User: What surface of this DUF3310 domain-containing protein does the antibody Fv cover?

Target: MEKEDDSSPIDPKHYSQWKIEPITFIMENDLGFCEGNIIKYIMRWQMKNGITDLKKARQYIDFIIKKEEEQG

Starting Fv: VH: QVQLQESGPGLVKPSETLSLTCSVSGASINDGQLIWIRQPAGKGLEWIGRFVYDEGLNYNPSLRSRVTMSVDTSKNQFSLKLTSVTAADTAVYYCARTGENKGLAIVLEYWGQGTLVTVSS VL: DIQMTQSPATLSASVGDRVSITCRASQSILNFLAWYQQKPGKAPKLLIYKASTLQSGVPSRFSGSGSGSEFTLTISSLQPDDFAIYYCQQNYDISVTFGQGTKVEIK

In silico complex, binder last:
């Protein structure tokens, strides 16, 4: 558990928010579930679970591709 | 069209295990979210647990000690077991799925018809 | 858990009436609120999501409003098909919780 903080007057590691939150973008544009998750994981991977999040995003891309290929 | 159908025994004895299966057609269980929800007669709706591909299974904390769910992706099925049942578990049990183009929110566009499970001696 | 409270519990009205149902959340849920209609013996049916967006196929007499912690479902001119129980549901987090329901019945 890492605690940096505090209260430094200016702390660029204070990662509480994006200028446009991923969920706001996803919901306001009525994105599909897979597309929304791709964006969620692409925007957060460096701040959270690293490559694991990238692998999750890739899997959601594959779900979209599979669905489209099966529908012809 | 997406269709959900619950199946399983309608009568379960007290202290035994309630077991239900939701069969999904018209959509994959991996590209949306699936929820088990129950409703006692004349009462409101209570979620039991949900499945989402990247997070797996999540359970309502109030039921977690008695609930086990499983997913069979090859059969496109989502199953529920609830152990140590009592009369308080008598309810209509629904399987529900999120809709298309609703982002990541759990907006339940598709519901099965529900199956009544009665817990009685 | 986010608690959802509906009012009134029961609403008696006549065909043609304008009716409103309120749903309050125990914390801000932004616009992550859905409304469902349930008729006897049937599963709930989605009416509104994102607080105010009408689901496809739902009559335009249904509308939703509100954000944050207070939300309203309005039926502008009640029809015989609208006598049912209505539920709000927060989808702000994974703890899918519903209001206790509002029964709309014939006066």

Advisor: A mostly helical one, with a hydrophobic patch around I23, I26, M27 and F33, a loop at D30 to G32, and aromatic Y41, Y60 and F63 among lysines. Target residues have no prefix; H: and L: mark the binder's heavy and light chains, each numbered sequentially. All structures and binding changes here are computed, not measured.

User: Does Y to T at position H:53, with L to R at H:104 and Y to T at L:49, improve binding, or is it a liability?

Advisor: H:Y53 rests against Q59, Y60 and F63, H:L104 occupies the hydrophobic patch, and L:Y49 grazes D30. It's a large predicted liability. No reliable pose emerges; losing a ring and putting charge among hydrophobic residues probably both hurt.

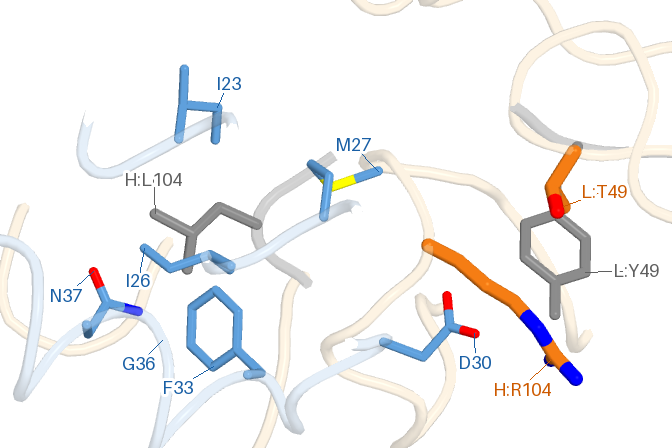
L to R at H:104 and Y to T at L:49 on the earlier pose near I23, D30 and F33, with old side chains gray, new orange and target residues blue. Only one of the repeated predictions is pictured each time, with dashes for its possible hydrogen bonds; the text goes by what most predictions agree on, which may be fewer bonds.

User: What do Y to N at H:53, N to V at H:101, K to Y at H:102 and F to L at L:32 do to the complex's strength?

Advisor: H:Y53 meets Y60 and F63, H:N101 and H:K102 skim the loop, and L:F32 covers M27. They weaken it in the model. Placement is uncertain, but the two lost rings may matter.

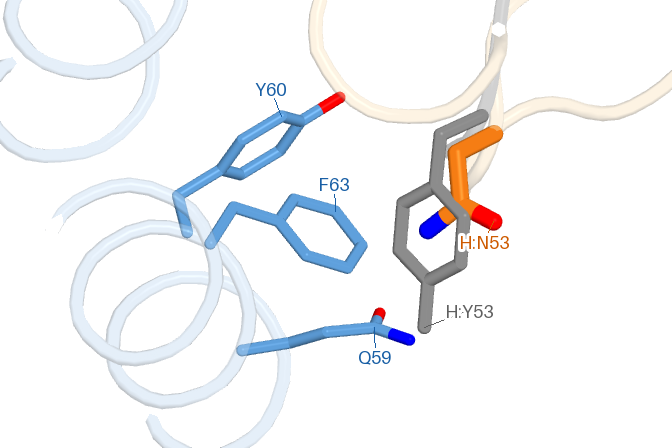
Y to N at H:53 beside Q59, Y60 and F63.

User: What happens to affinity with N to D at H:30, D to I at H:31, Y to Q at H:53 and E to M at H:55?

Advisor: H:N30 and H:Y53 touch F63, H:D31 pairs with K67, and H:E55 brushes Y41. Predicted affinity falls sharply, without a dependable pose. Removing H:Y53 is again a suspect, though never isolated.

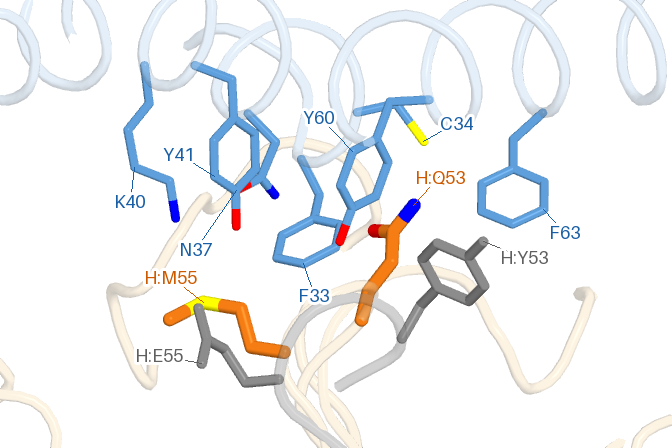
E to M at H:55 and Y to Q at H:53 on the earlier pose near Y41, Y60 and F63.

User: Does K to D at H:102 with K to I at L:50 favour or disfavour binding?

Advisor: H:K102 grazes M27 and L31; L:K50 salt-bridges D30 and hydrogen-bonds M27's backbone. The pair strongly disfavours predicted binding. Contacts are unresolved, but isoleucine cannot make those polar bonds, and aspartate may repel D30.

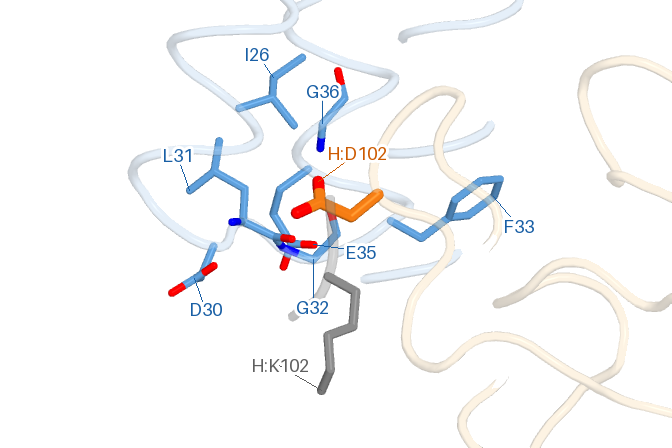
K to D at H:102 on the earlier pose near D30, L31 and E35.

User: For D to T at H:31, K to F at H:102 and F to Y at L:32, which way does binding move?

Advisor: H:D31 pairs with K67, H:K102 skims L31, and L:F32 meets M27. Upward: predicted binding improves, making this the best design so far. H:T31 nestles against C34 and F63, L:Y32 adds I10, and H:F102 stays peripheral, while H:L104 loses F33. The added packing may outweigh the lost salt bridge.

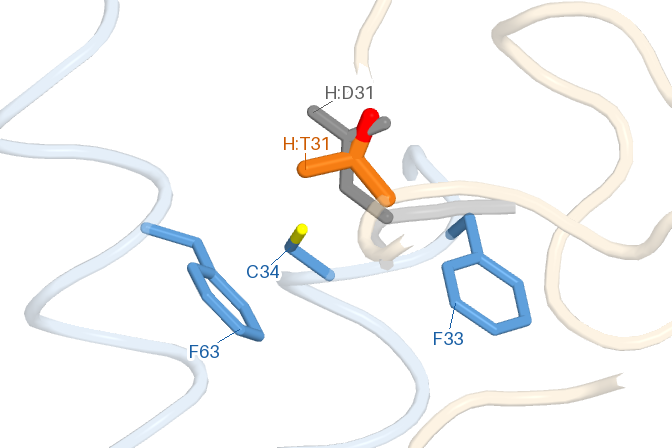
D to T at H:31 on the new pose near F33, C34 and F63.

User: Do G to E at H:32 and F to W at H:102 make a better binder?

Advisor: H:G32 lightly touches F33, as H:F102 does M27 and L31. No, a far worse one is predicted. It has no trustworthy pose; either larger side chain may crowd the interface.

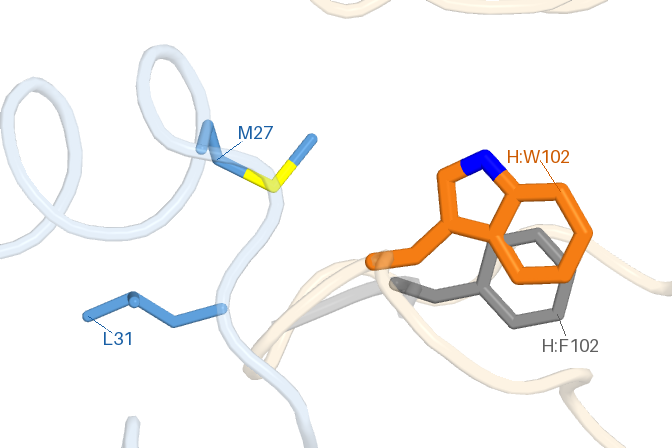
F to W at H:102 beside M27 and L31.

User: Do Y to H at H:53, G to F at H:103 and Y to F at L:32 improve binding, or are they a liability?

Advisor: H:Y53 lies against Y60 and F63, H:G103 bonds backbone to backbone with L31, and L:Y32 meets I10 and M27. They're a severe predicted liability. The pose is unsettled; a ring replacing glycine could obstruct that close backbone approach.

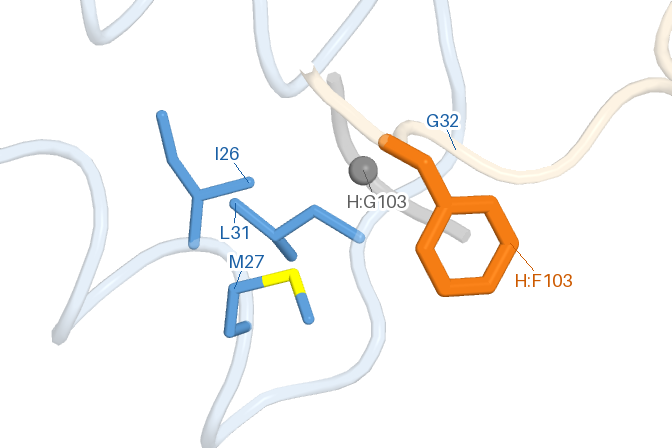
G to F at H:103 near I26, M27, L31 and G32.

User: What do T to G at H:31, F to K at H:102 and Y to F at L:32 do to the complex's strength?

Advisor: H:T31 contacts C34 and F63, H:F102 grazes M27 and L31, and L:Y32 touches I10 and M27. They weaken the modelled complex. H:G31 loses F63, L:F32 trades I10 for I23, and M27 loses its H:A105 contact and L:K50 hydrogen bond. H:L104 regains F33, apparently without compensating.

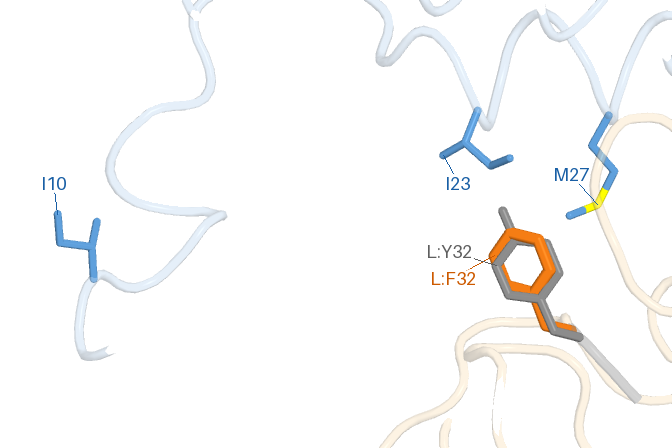
Y to F at L:32 near I10, I23 and M27.

User: What happens to affinity with D to S at H:54 and E to D at H:100?

Advisor: H:D54 salt-bridges K40 and hydrogen-bonds Y41, Y60 and K56; H:E100 skims G32, F33 and K67. Predicted affinity rises, and this mutant becomes the best design so far. H:S54 gives up the salt bridge, keeps the hydrogen bonds and adds a backbone bond with Y60. H:D100 bonds backbone to backbone with F33, and H:E55 hydrogen-bonds Y41. Shorter side chains may allow a closer fit.

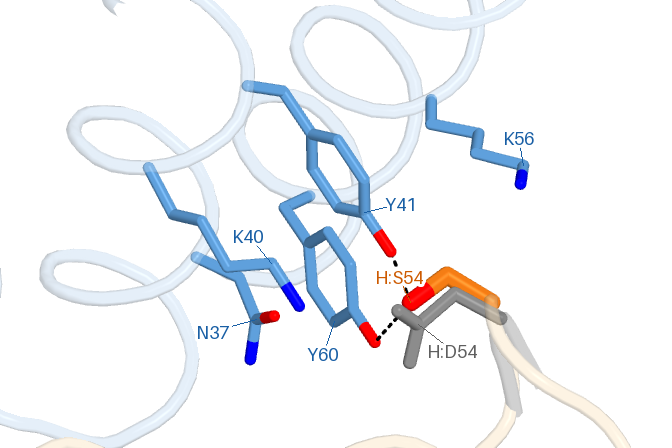
D to S at H:54 among K40, Y41, K56 and Y60.

User: Do Y to F at H:53, S to D at H:54 and Y to F at L:32 favour or disfavour binding?

Advisor: H:Y53 meets Q59, Y60 and F63, H:S54 bonds Y41, K56 and Y60, and L:Y32 covers M27. They disfavour it in the prediction. Both rings keep their partners and H:D54 regains K40, but the Y60 backbone bond and H:E55's bond to Y41 disappear. Those bonds may be worth more than the charge pair.

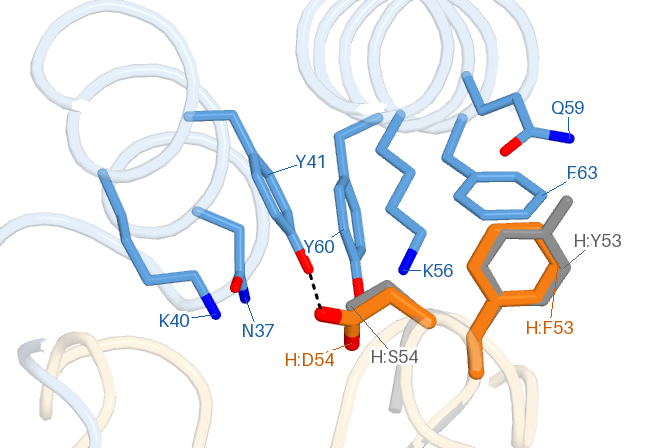
S to D at H:54 and Y to F at H:53 near K40, Y41, Y60 and F63.

User: For Q to Y at H:33, V to W at H:52, S to Y at H:54 and N to W at H:101, which way does binding move?

Advisor: H:Q33 and H:V52 press against F33, H:S54 bonds Y41 and Y60, and H:N101 brushes D30 and L31. Steeply downward, as computed. No credible pose remains, perhaps because four large aromatics overfill the interface.

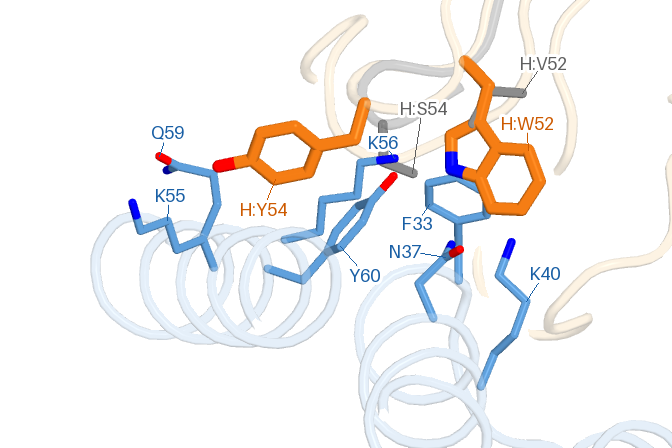
S to Y at H:54 and V to W at H:52 on the earlier pose near F33, K56 and Y60.

User: Do T to E at H:31, G to T at H:32, E to G at H:55 and N to G at L:31 make a better binder?

Advisor: H:T31 touches C34 and F63, H:G32 grazes F33, H:E55 bonds K40 and Y41, and L:N31 has no stable partner. No, a much worse one is expected. Placement is unreliable; losing the glutamate's bonds and crowding F33 are plausible causes.

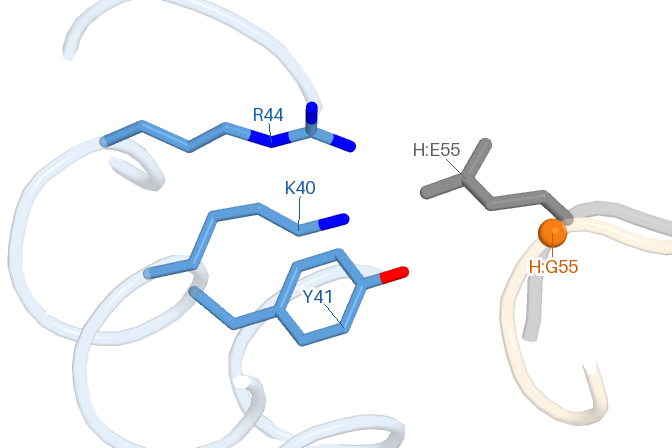
E to G at H:55 on the earlier pose near K40, Y41 and R44.

User: Do N to F at H:30, G to L at H:32 and Y to F at L:32 improve binding, or are they a liability?

Advisor: H:N30 meets F63, H:G32 skims F33, and L:Y32 covers M27. They're a predicted liability. Those contacts persist, L:F32 adds I23 and H:L104 regains F33, but the binder shifts, loosening H:Y53 from Q59 and H:S54 from K56 and Y60. Extra bulk may displace it.

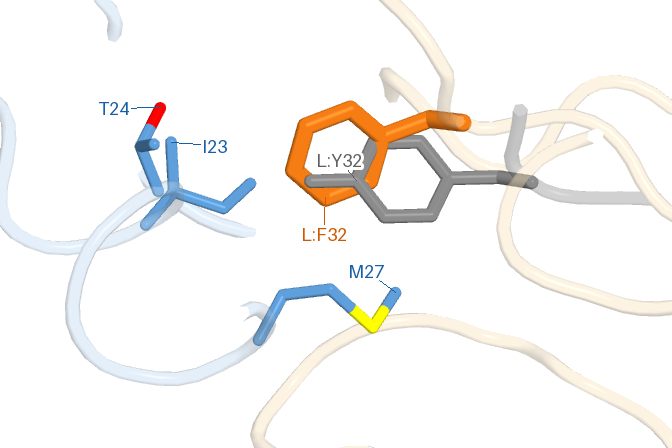
Y to F at L:32 beside I23, T24 and M27.

User: What do G to A at H:32, L to P at H:57, L to S at L:30 and D to E at L:93 do to the complex's strength?

Advisor: H:G32 brushes F33; the others make no lasting contact. They strengthen the modelled complex, giving the best design so far. Elsewhere, H:E55 gains a salt bridge with K56 and H:L104 recovers F33. The edited residues gain no contacts that explain this, so the effect may be indirect.

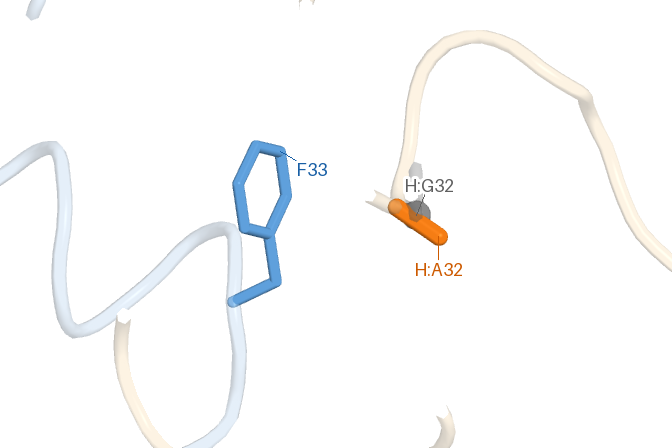
G to A at H:32 beside F33.

User: What happens to affinity with N to I at H:58, L to R at H:104, N to L at L:91 and Y to F at L:92?

Advisor: Only H:L104 consistently engages the target, at I23, I26, F33, G36, N37 and K40. Predicted affinity falls greatly. H:R104 holds none of these, and H:E55 loses Y41, R44 and K56, although H:D100 gains a backbone bond with F33. Arginine probably cannot settle into this largely nonpolar site.

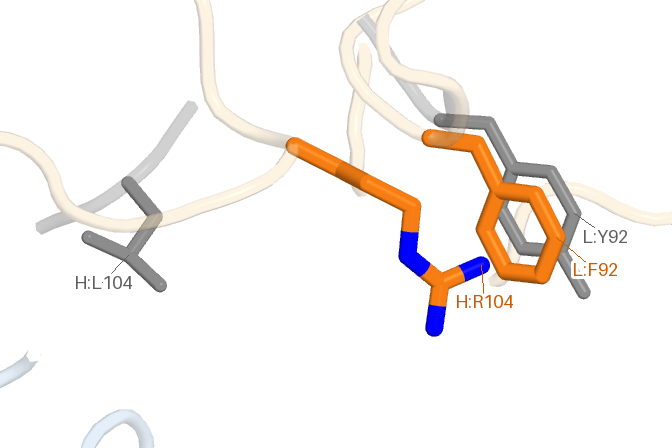
L to R at H:104 and Y to F at L:92 on the new pose, with no target residue near enough to draw.

User: Do N to F at H:30, T to N at H:31, S to D at H:54 and N to Y at H:101 favour or disfavour binding?

Advisor: H:N30 and H:T31 contact F63, H:S54 bonds Y41, K56 and Y60, and H:N101 leans on D30. They disfavour computed binding. H:N31 loses F63, H:Y101 only grazes the loop, H:D54 lacks serine's backbone bonds, and H:E55 loses its partners. Aspartate may disturb the neighbouring glutamate.

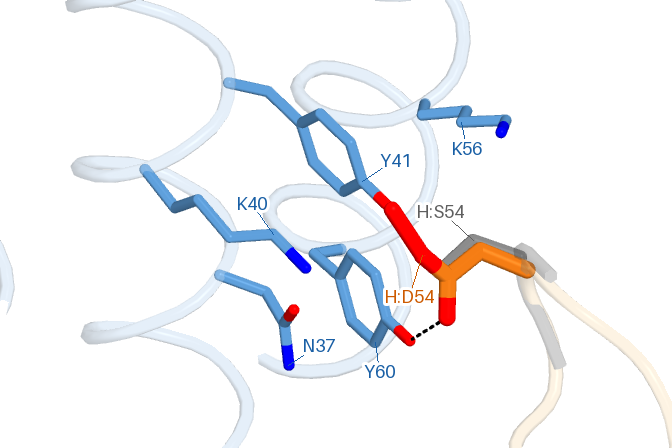
S to D at H:54 near K40, Y41, K56 and Y60.

User: For N to D at H:30 with R to N at H:50, which way does binding move?

Advisor: H:N30 touches F63; H:R50 has no regular target partner. Downward: predicted binding deteriorates. H:D30 keeps F63 and H:N50 stays unengaged, so the contacts don't explain it.

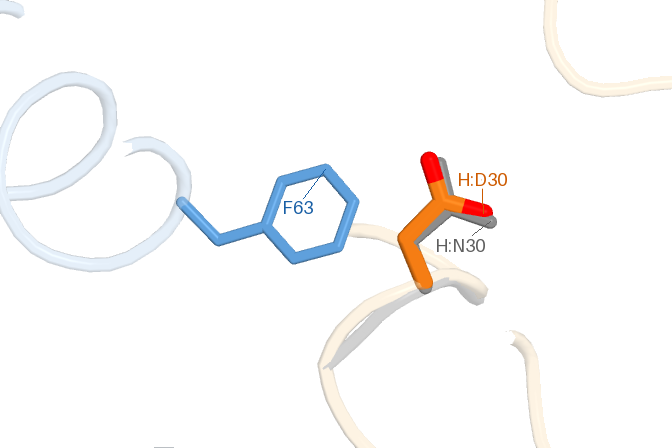
N to D at H:30 beside F63.

User: Which design is best overall?

Advisor: The mutant carrying H:T31, H:A32, H:S54, H:P57, H:D100, H:F102, L:S30, L:Y32 and L:E93. Its predicted binding is far better than the start's, with moderate confidence in the interface.

Sequence: VH: QVQLQESGPGLVKPSETLSLTCSVSGASINTAQLIWIRQPAGKGLEWIGRFVYSEGPNYNPSLRSRVTMSVDTSKNQFSLKLTSVTAADTAVYYCARTGDNFGLAIVLEYWGQGTLVTVSS VL: DIQMTQSPATLSASVGDRVSITCRASQSISNYLAWYQQKPGKAPKLLIYKASTLQSGVPSRFSGSGSGSEFTLTISSLQPDDFAIYYCQQNYEISVTFGQGTKVEIK

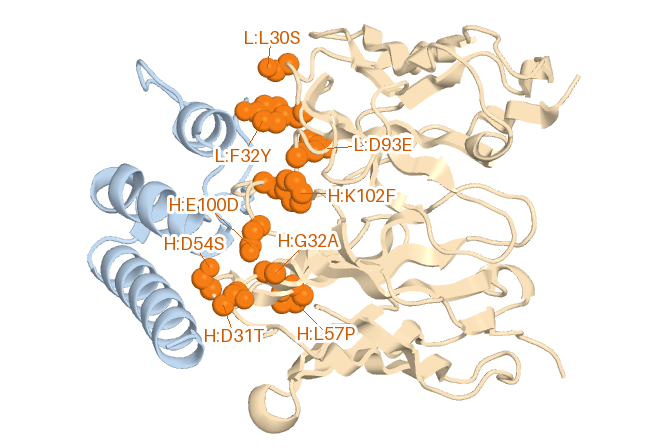
The whole final complex, target pale blue and binder pale orange, with side chains that differ from the start as orange spheres.

User: What does this target want from a binder?

Advisor: Edits come in groups, so individual preferences are inferences. The predictions favour leucine at H:104 in the hydrophobic patch, glycine at H:103 against L31's backbone, lysine at L:50 for D30, and tyrosine at L:32 over M27. Around F63 they favour tyrosine at H:53 and compact threonine at H:31. Small, polar serine at H:54 suits Y41 and Y60, while acidic H:E55 pairs with R44 and K56, and H:D100 with K67.

They argue against arginine at H:104, replacing H:Y53, restoring aspartate at H:54, stripping the charges from H:E55 or L:K50, and adding bulk at H:32, H:33, H:52, H:54 or H:103.